Side-chain swaps in an antibody Fv against a DUF2488 protein

The target is a bacterial DUF2488 domain-containing protein: MTTYHYVLASQKFLLEEEPFQEVLEERYRYYKEHNQEIDFWLVKQPAFLEAPSLQSVKEKCPQPAVAVISTNVNFINWLKLRLEYVLTGSFDAPSEEISDPLASLESVNSDQ

The starting Fv, with heavy (HC) and light (LC) chains each numbered sequentially, is: VH: QITLKESGPTLVKPTQTLTLTCTFSGFSLSAKLVGVSWIRQPPGKALEWLASIDWRDRKDYNPSLKSRLTVTKDTSKNQVVLTMTNMDPVDTATYYCARVDRYTLDYWGQGTLVTVSS VL: DIQMTQSPSSLSTSVGDRVTITCRASQDIDFRLAWYQQKPGKAPKLLIYDADTLYSGVASRFSGSGSGTDFTFTISSLQPEDVATYFCQQNFSRHYTFGQGTKLEIK

All structures and changes in binding described here are computed predictions, not laboratory measurements.

1. The model says arginine in place of LC Phe92 greatly weakens the interface. In the parent, the best design so far, this CDR-L3 ring rests against target Asn74, Trp78 and Leu81. The mutant cannot be placed reliably on the target, plausibly because a charged side chain suits this largely hydrophobic patch poorly.

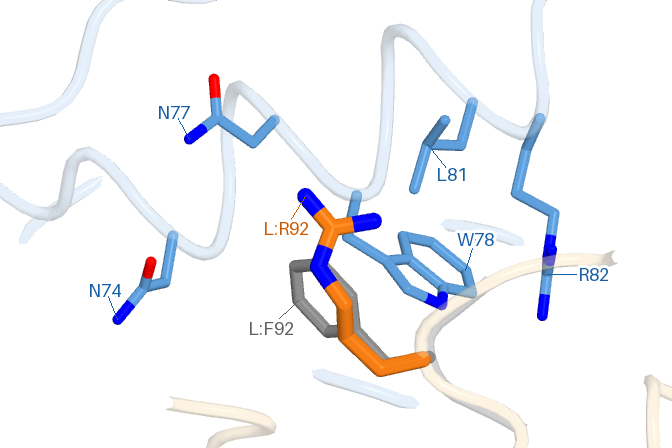
Arginine (orange) in place of LC Phe92 (gray), overlaid on the parent's pose, with target Asn74, Trp78 and Leu81 in blue. Throughout, dashed lines are the polar contacts of just the one model drawn; only those that persist from model to model count as bonds in the text.

2. Our model suggests that threonine in place of LC Asp28 hinders recognition of the target. The CDR-L1 aspartate lies against target Asn74 and hydrogen-bonds to it, whereas threonine only grazes it. Losing that bond probably contributes, and the parent stays.

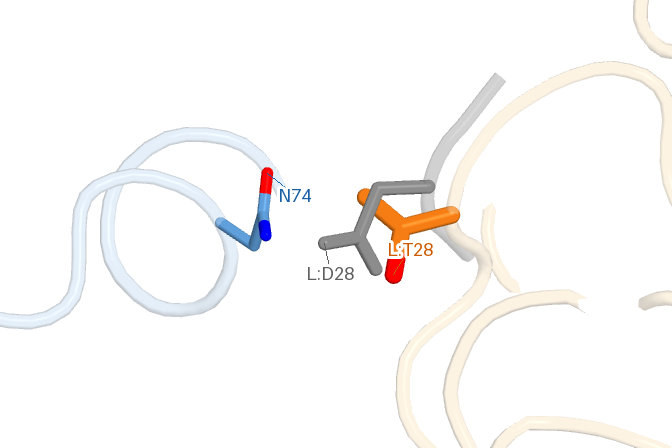
Threonine in place of LC Asp28, beside target Asn74.

3. For predicted binding, histidine in place of HC Arg56 together with tryptophan in place of LC Asp30 is very harmful. The parent has salt bridges from HC Arg56 to target Glu18 and from LC Asp30 to target Arg27. Both swaps remove a complementary charge, but the mutant has no dependable pose, and neither can be blamed alone.

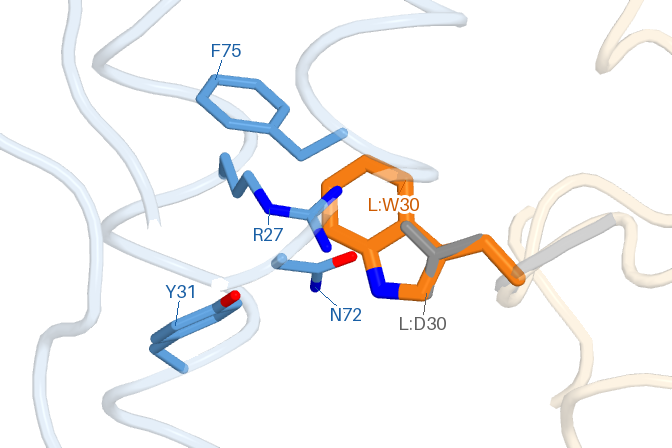
Tryptophan in place of LC Asp30, overlaid on the parent's pose, with target Arg27, Tyr31, Asn72 and Phe75.

4. The model says aspartate in place of HC Arg58 weakens the interface. This CDR-H2 arginine forms a salt bridge with target Glu84 and a hydrogen bond to the backbone of target Leu81. Aspartate instead sets a negative charge beside the glutamate, which likely turns attraction into repulsion. LC Phe92 also loses its packing against target Leu81.

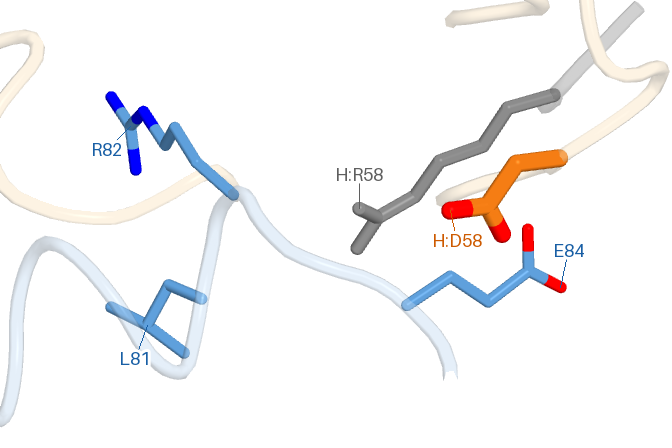
Aspartate in place of HC Arg58, with target Leu81, Arg82 and Glu84.

5. Our model suggests that methionine in place of LC Phe92 severely hinders recognition. No trustworthy binding arrangement emerges. Since methionine is also hydrophobic, the patch around target Trp78 and Leu81 seems to need the broad, rigid shape of the phenyl ring as well as its nonpolar surface.

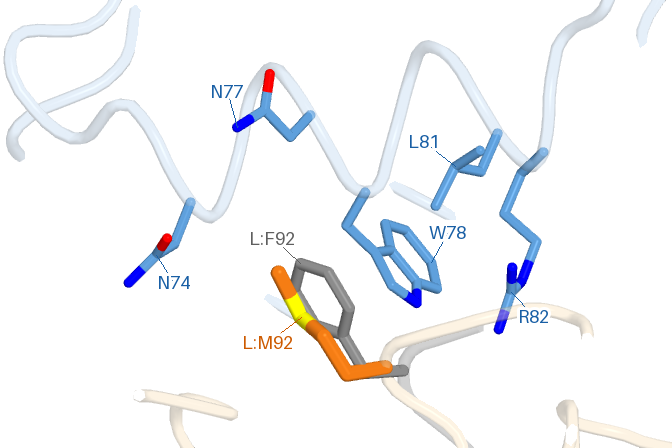
Methionine in place of LC Phe92, with target Asn74, Trp78 and Leu81.

6. For predicted binding, asparagine in place of HC Arg56 with isoleucine in place of LC Phe31 does great harm. One swap removes the charge that pairs with target Glu18, and the other removes the ring that lies against target Tyr30. Either loss could matter, and the modelled complex is too uncertain to separate them.

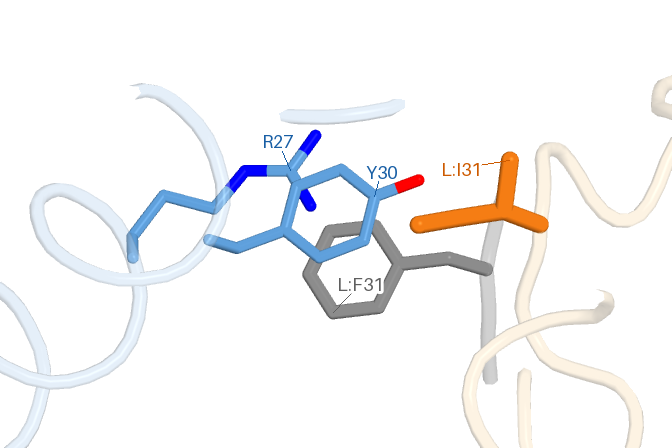
Isoleucine in place of LC Phe31, with target Arg27 and Tyr30.

7. The model says glycine in place of LC Ser93 strengthens the interface. Serine only brushes target Leu81 and Arg82, while the glycine backbone hydrogen-bonds to that arginine, although LC Arg94 stops packing against it. Glycine can adopt backbone angles that other residues resist, which may let CDR-L3 settle better against the target helix. This mutant becomes the parent.

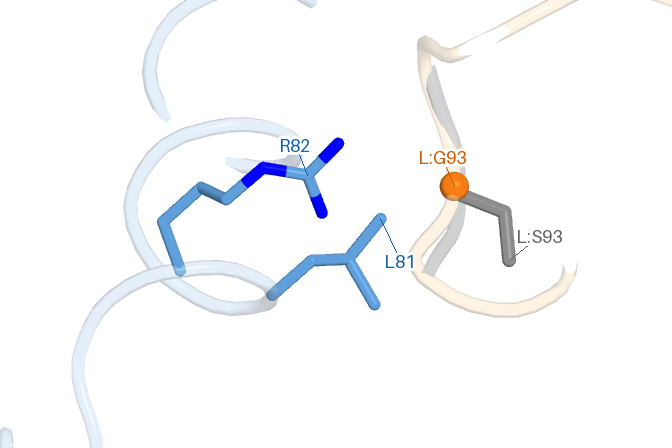
Glycine in place of LC Ser93, with target Leu81 and Arg82.

8. Our model suggests that histidine in place of LC Phe92 sharply impairs recognition. In the current parent, phenylalanine contacts target Asn74 and Trp78, and its backbone bonds to target Arg82. With histidine, the model finds no convincing placement. A smaller, more polar ring apparently cannot do the job, so the position seems to need both aromatic shape and hydrophobicity.

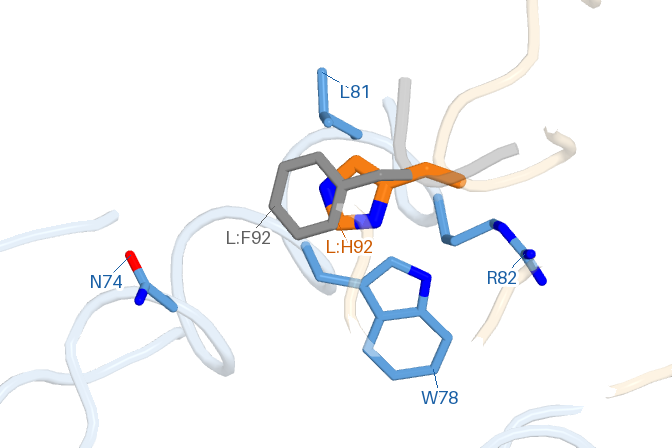
Histidine in place of LC Phe92, with target Asn74, Trp78, Leu81 and Arg82.

9. For predicted binding, phenylalanine in place of HC Leu33 with leucine in place of HC Arg102 is harmful. The CDR-H1 ring extends the packing from target Pro19 to Glu22 and Val23. In CDR-H3, the arginine had skimmed target Glu22 and Glu26, and leucine makes no lasting contact. Lost positive charge near these acids or excess bulk at HC 33 could be responsible; broader contact alone does not ensure a better design.

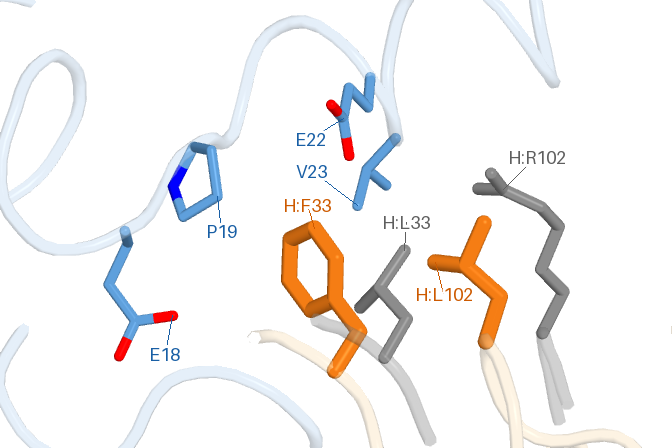
Phenylalanine in place of HC Leu33 and leucine in place of HC Arg102, with target Pro19, Glu22 and Val23.

10. The model says histidine in place of LC Arg32 strengthens the interface. Arginine forms a salt bridge with target Glu26 but also sits close to the positive target Arg27. Histidine keeps the packing against target Trp78 and hydrogen-bonds to both Trp78 and Arg27, so trading repulsion for these bonds seems worth the lost bridge. Elsewhere, HC Leu33 reaches target Val23 and LC Thr53 bonds to target Arg29, while HC Tyr103 no longer packs against target Trp78. This mutant is the new parent.

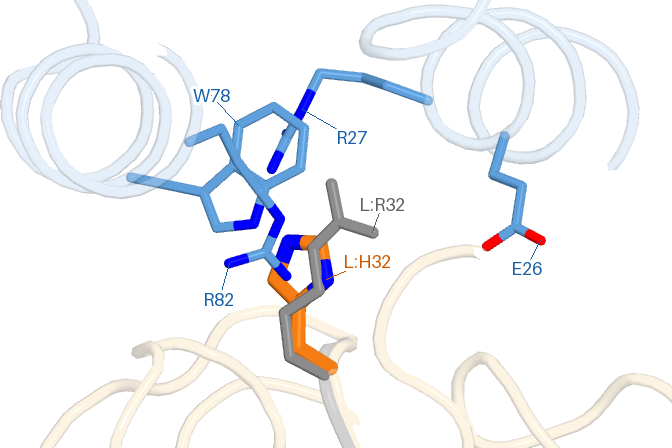
Histidine in place of LC Arg32, with target Glu26, Arg27 and Trp78.

11. Our model suggests that serine in place of LC Asp28 hinders recognition. Serine keeps both the backbone and side-chain hydrogen bonds to target Asn74, so the local contacts do not explain the result. Farther away, the LC gains hydrogen bonds, while HC Leu33 loses its packing with target Val23 and HC Arg58 its bond to target Leu81.

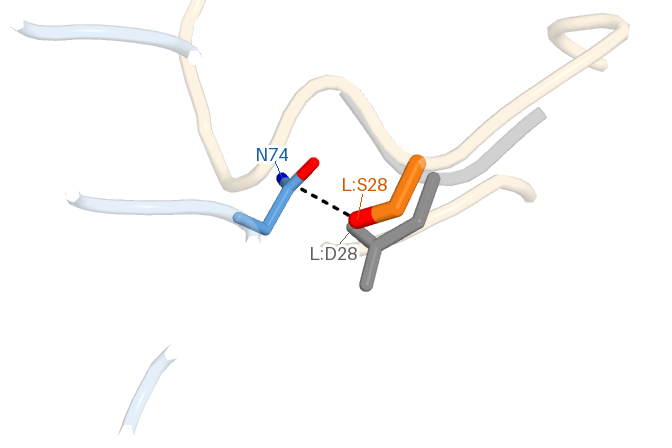
Serine in place of LC Asp28, beside target Asn74.

12. For predicted binding, aspartate in place of HC Arg102 is detrimental. Arginine hardly contacts target Glu26, but aspartate brings a like charge close to it. Repulsion may unsettle the HC more widely, since its Leu33 and Trp55 lose their packing with target Val23 and Pro19, respectively. A residue with little direct contact can still matter through its charge.

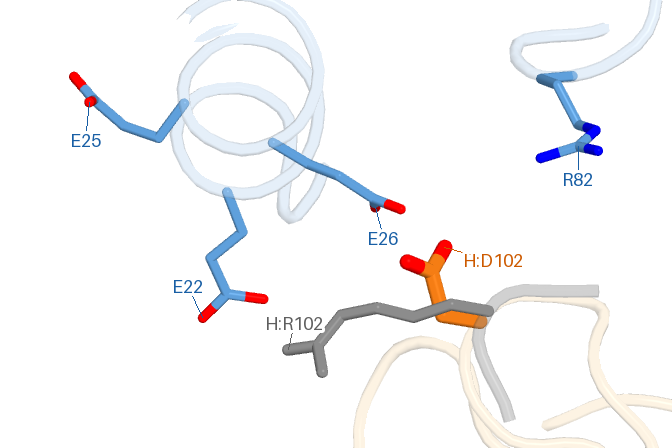
Aspartate in place of HC Arg102, with target Glu22, Glu25, Glu26 and Arg82.

13. The model says lysine in place of LC His32 with serine in place of LC Gly93 greatly weakens the interface. Lysine still lies against target Trp78, but it lacks histidine's hydrogen bonds to target Arg27 and Trp78. Serine, like glycine in this parent, makes only glancing contact with target Leu81 and Arg82. Each swap removes a residue that helped on its own, so both may contribute.

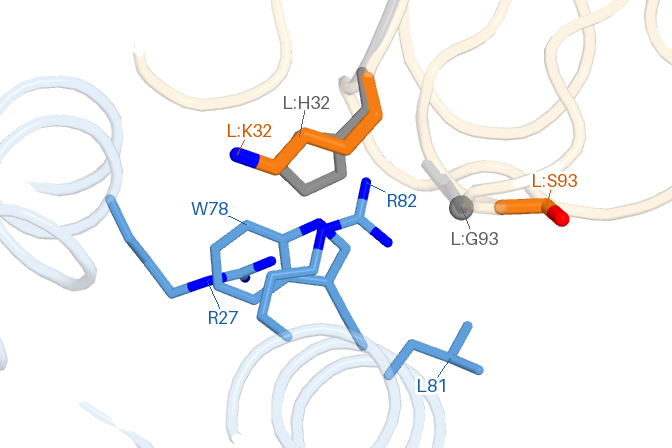
Lysine in place of LC His32 and serine in place of LC Gly93, with target Arg27, Trp78, Leu81 and Arg82.

14. Our model suggests that asparagine in place of HC Lys32 with glutamate in place of LC Asp30 enhances recognition. Asparagine stays against target Pro19 and adds packing and a hydrogen bond with target Glu22. Glutamate, one carbon longer than aspartate, keeps the salt bridge to target Arg27 while bonding to target Asn72 and resting against Asn74. LC Asp28 loses its backbone bond to target Asn74. Either swap could account for the gain, and both pass into the parent.

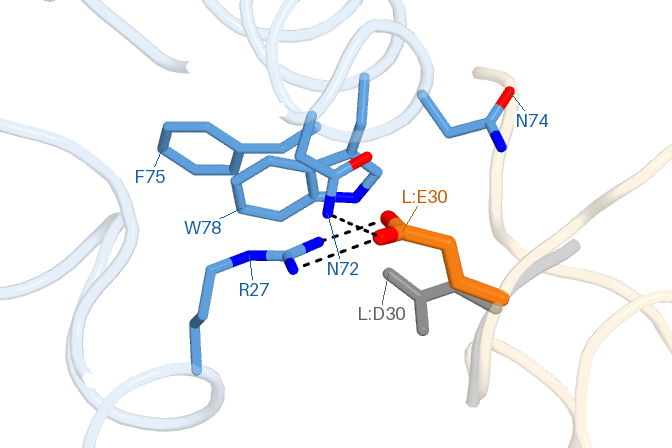
Glutamate in place of LC Asp30, with target Arg27, Asn72 and Asn74.

15. For predicted binding, phenylalanine in place of HC Leu33 with glutamine in place of LC Gly93 is very harmful. The ring finds no new partners, as leucine already covers target Pro19, Glu22 and Val23, and glutamine scarcely meets target Leu81 and Arg82. Hydrogen bonds to target Glu22, Arg27 and Arg29 disappear elsewhere. Added bulk at either site, or lost glycine flexibility, may shift the fit.

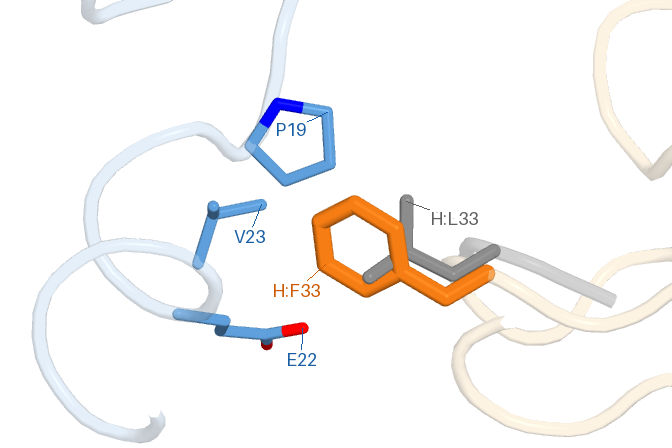
Phenylalanine in place of HC Leu33, with target Pro19, Glu22 and Val23.

16. The model says lysines in place of HC Arg58 and HC Arg102 leave the interface about as strong as before. HC Lys58 keeps the salt bridge to target Glu84 but drops the bond to the target Leu81 backbone, while HC Lys102 gains a salt bridge to target Glu26. The changes may cancel, or positive charge may be what chiefly counts at both sites. The parent keeps its arginines.

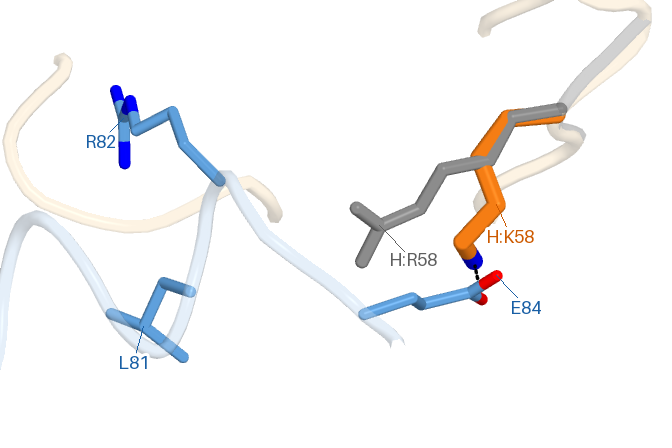
Lysine in place of HC Arg58, with target Leu81, Arg82 and Glu84.

17. Our model suggests that alanine in place of HC Asn32 with phenylalanine in place of HC Tyr103 hinders recognition. Alanine still touches target Pro19 but gives up the packing and hydrogen bond with target Glu22. Phenylalanine stays against target Arg82 and adds Trp78. The lost glutamate contact is the more visible explanation, though the missing tyrosine hydroxyl cannot be ruled out.

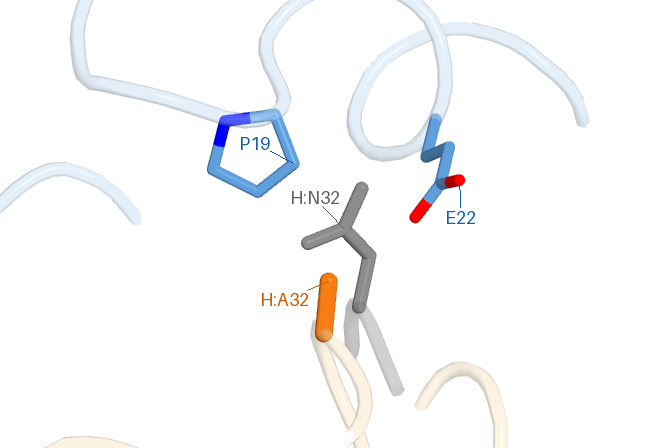
Alanine in place of HC Asn32, with target Pro19 and Glu22.

18. For predicted binding, histidine in place of HC Arg56 with lysine in place of LC Asp50 is harmful. Histidine reduces the salt bridge with target Glu18 to a hydrogen bond and loses the bond to the target Glu17 backbone. In CDR-L2, aspartate pairs with target Arg29 while sitting near the like-charged target Glu26; lysine pairs with the glutamate and faces the arginine, exchanging one conflict for another. Hydrogen bonds to target Glu22, Arg27 and Arg29 also vanish, and either swap may be responsible.

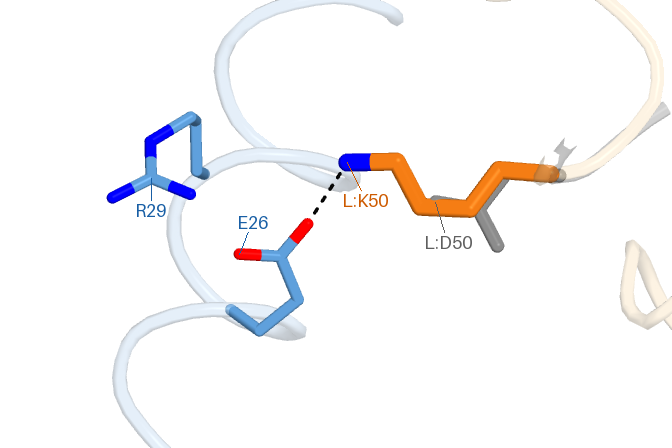
Lysine in place of LC Asp50, with target Glu26 and Arg29.

The best design overall is mutant 14, which carries HC Asn32 and LC Glu30, His32 and Gly93. Its interface is modelled with confidence, and it is predicted to bind far better than the starting Fv.

Its sequence is: VH: QITLKESGPTLVKPTQTLTLTCTFSGFSLSANLVGVSWIRQPPGKALEWLASIDWRDRKDYNPSLKSRLTVTKDTSKNQVVLTMTNMDPVDTATYYCARVDRYTLDYWGQGTLVTVSS VL: DIQMTQSPSSLSTSVGDRVTITCRASQDIEFHLAWYQQKPGKAPKLLIYDADTLYSGVASRFSGSGSGTDFTFTISSLQPEDVATYFCQQNFGRHYTFGQGTKLEIK

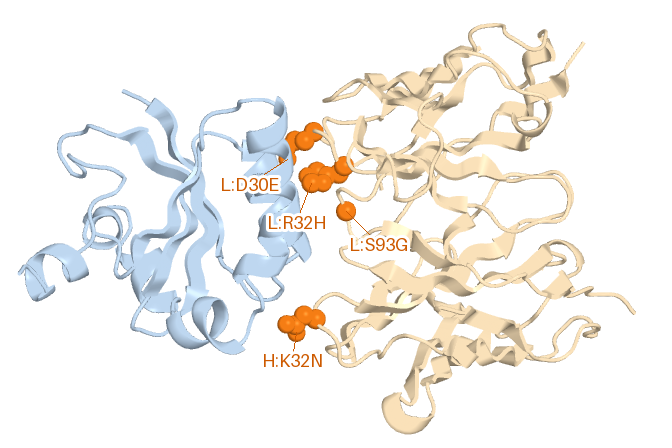
The whole final complex, with the target pale blue, the binder pale orange and side chains that differ from the start as orange spheres.

On the LC, the predictions most clearly favor phenylalanine at 92, against the target helix bearing Asn74, Trp78 and Leu81, with a flexible glycine next to it at 93. Around target Arg27, they favor a hydrogen-bonding histidine at LC 32 and an acid at LC 30. Aspartate suits LC 28, opposite target Asn74. LC Phe31 supplies a ring against target Tyr30, although its contribution is never isolated.

On the HC, they favor positive side chains facing the target's acids: 58 opposite Glu84, 102 near Glu26 and, on the evidence of paired swaps only, 56 opposite Glu18. Lysines at HC 58 and 102 together serve about as well as arginines. HC Asn32, Leu33 and Trp55 cover the region around target Pro19, with the asparagine favored in combination with LC Glu30.

The predictions argue against arginine, methionine or histidine at LC 92, serine or threonine at LC 28, a long positive side chain at LC 32, and acids at HC 58 or 102. Phenylalanine at HC 33 also deserves caution, since both paired mutants containing it fare worse. Because the target sets Glu26 close to Arg27 and Arg29, any charge placed there should be weighed against all its neighbors, including those it would repel.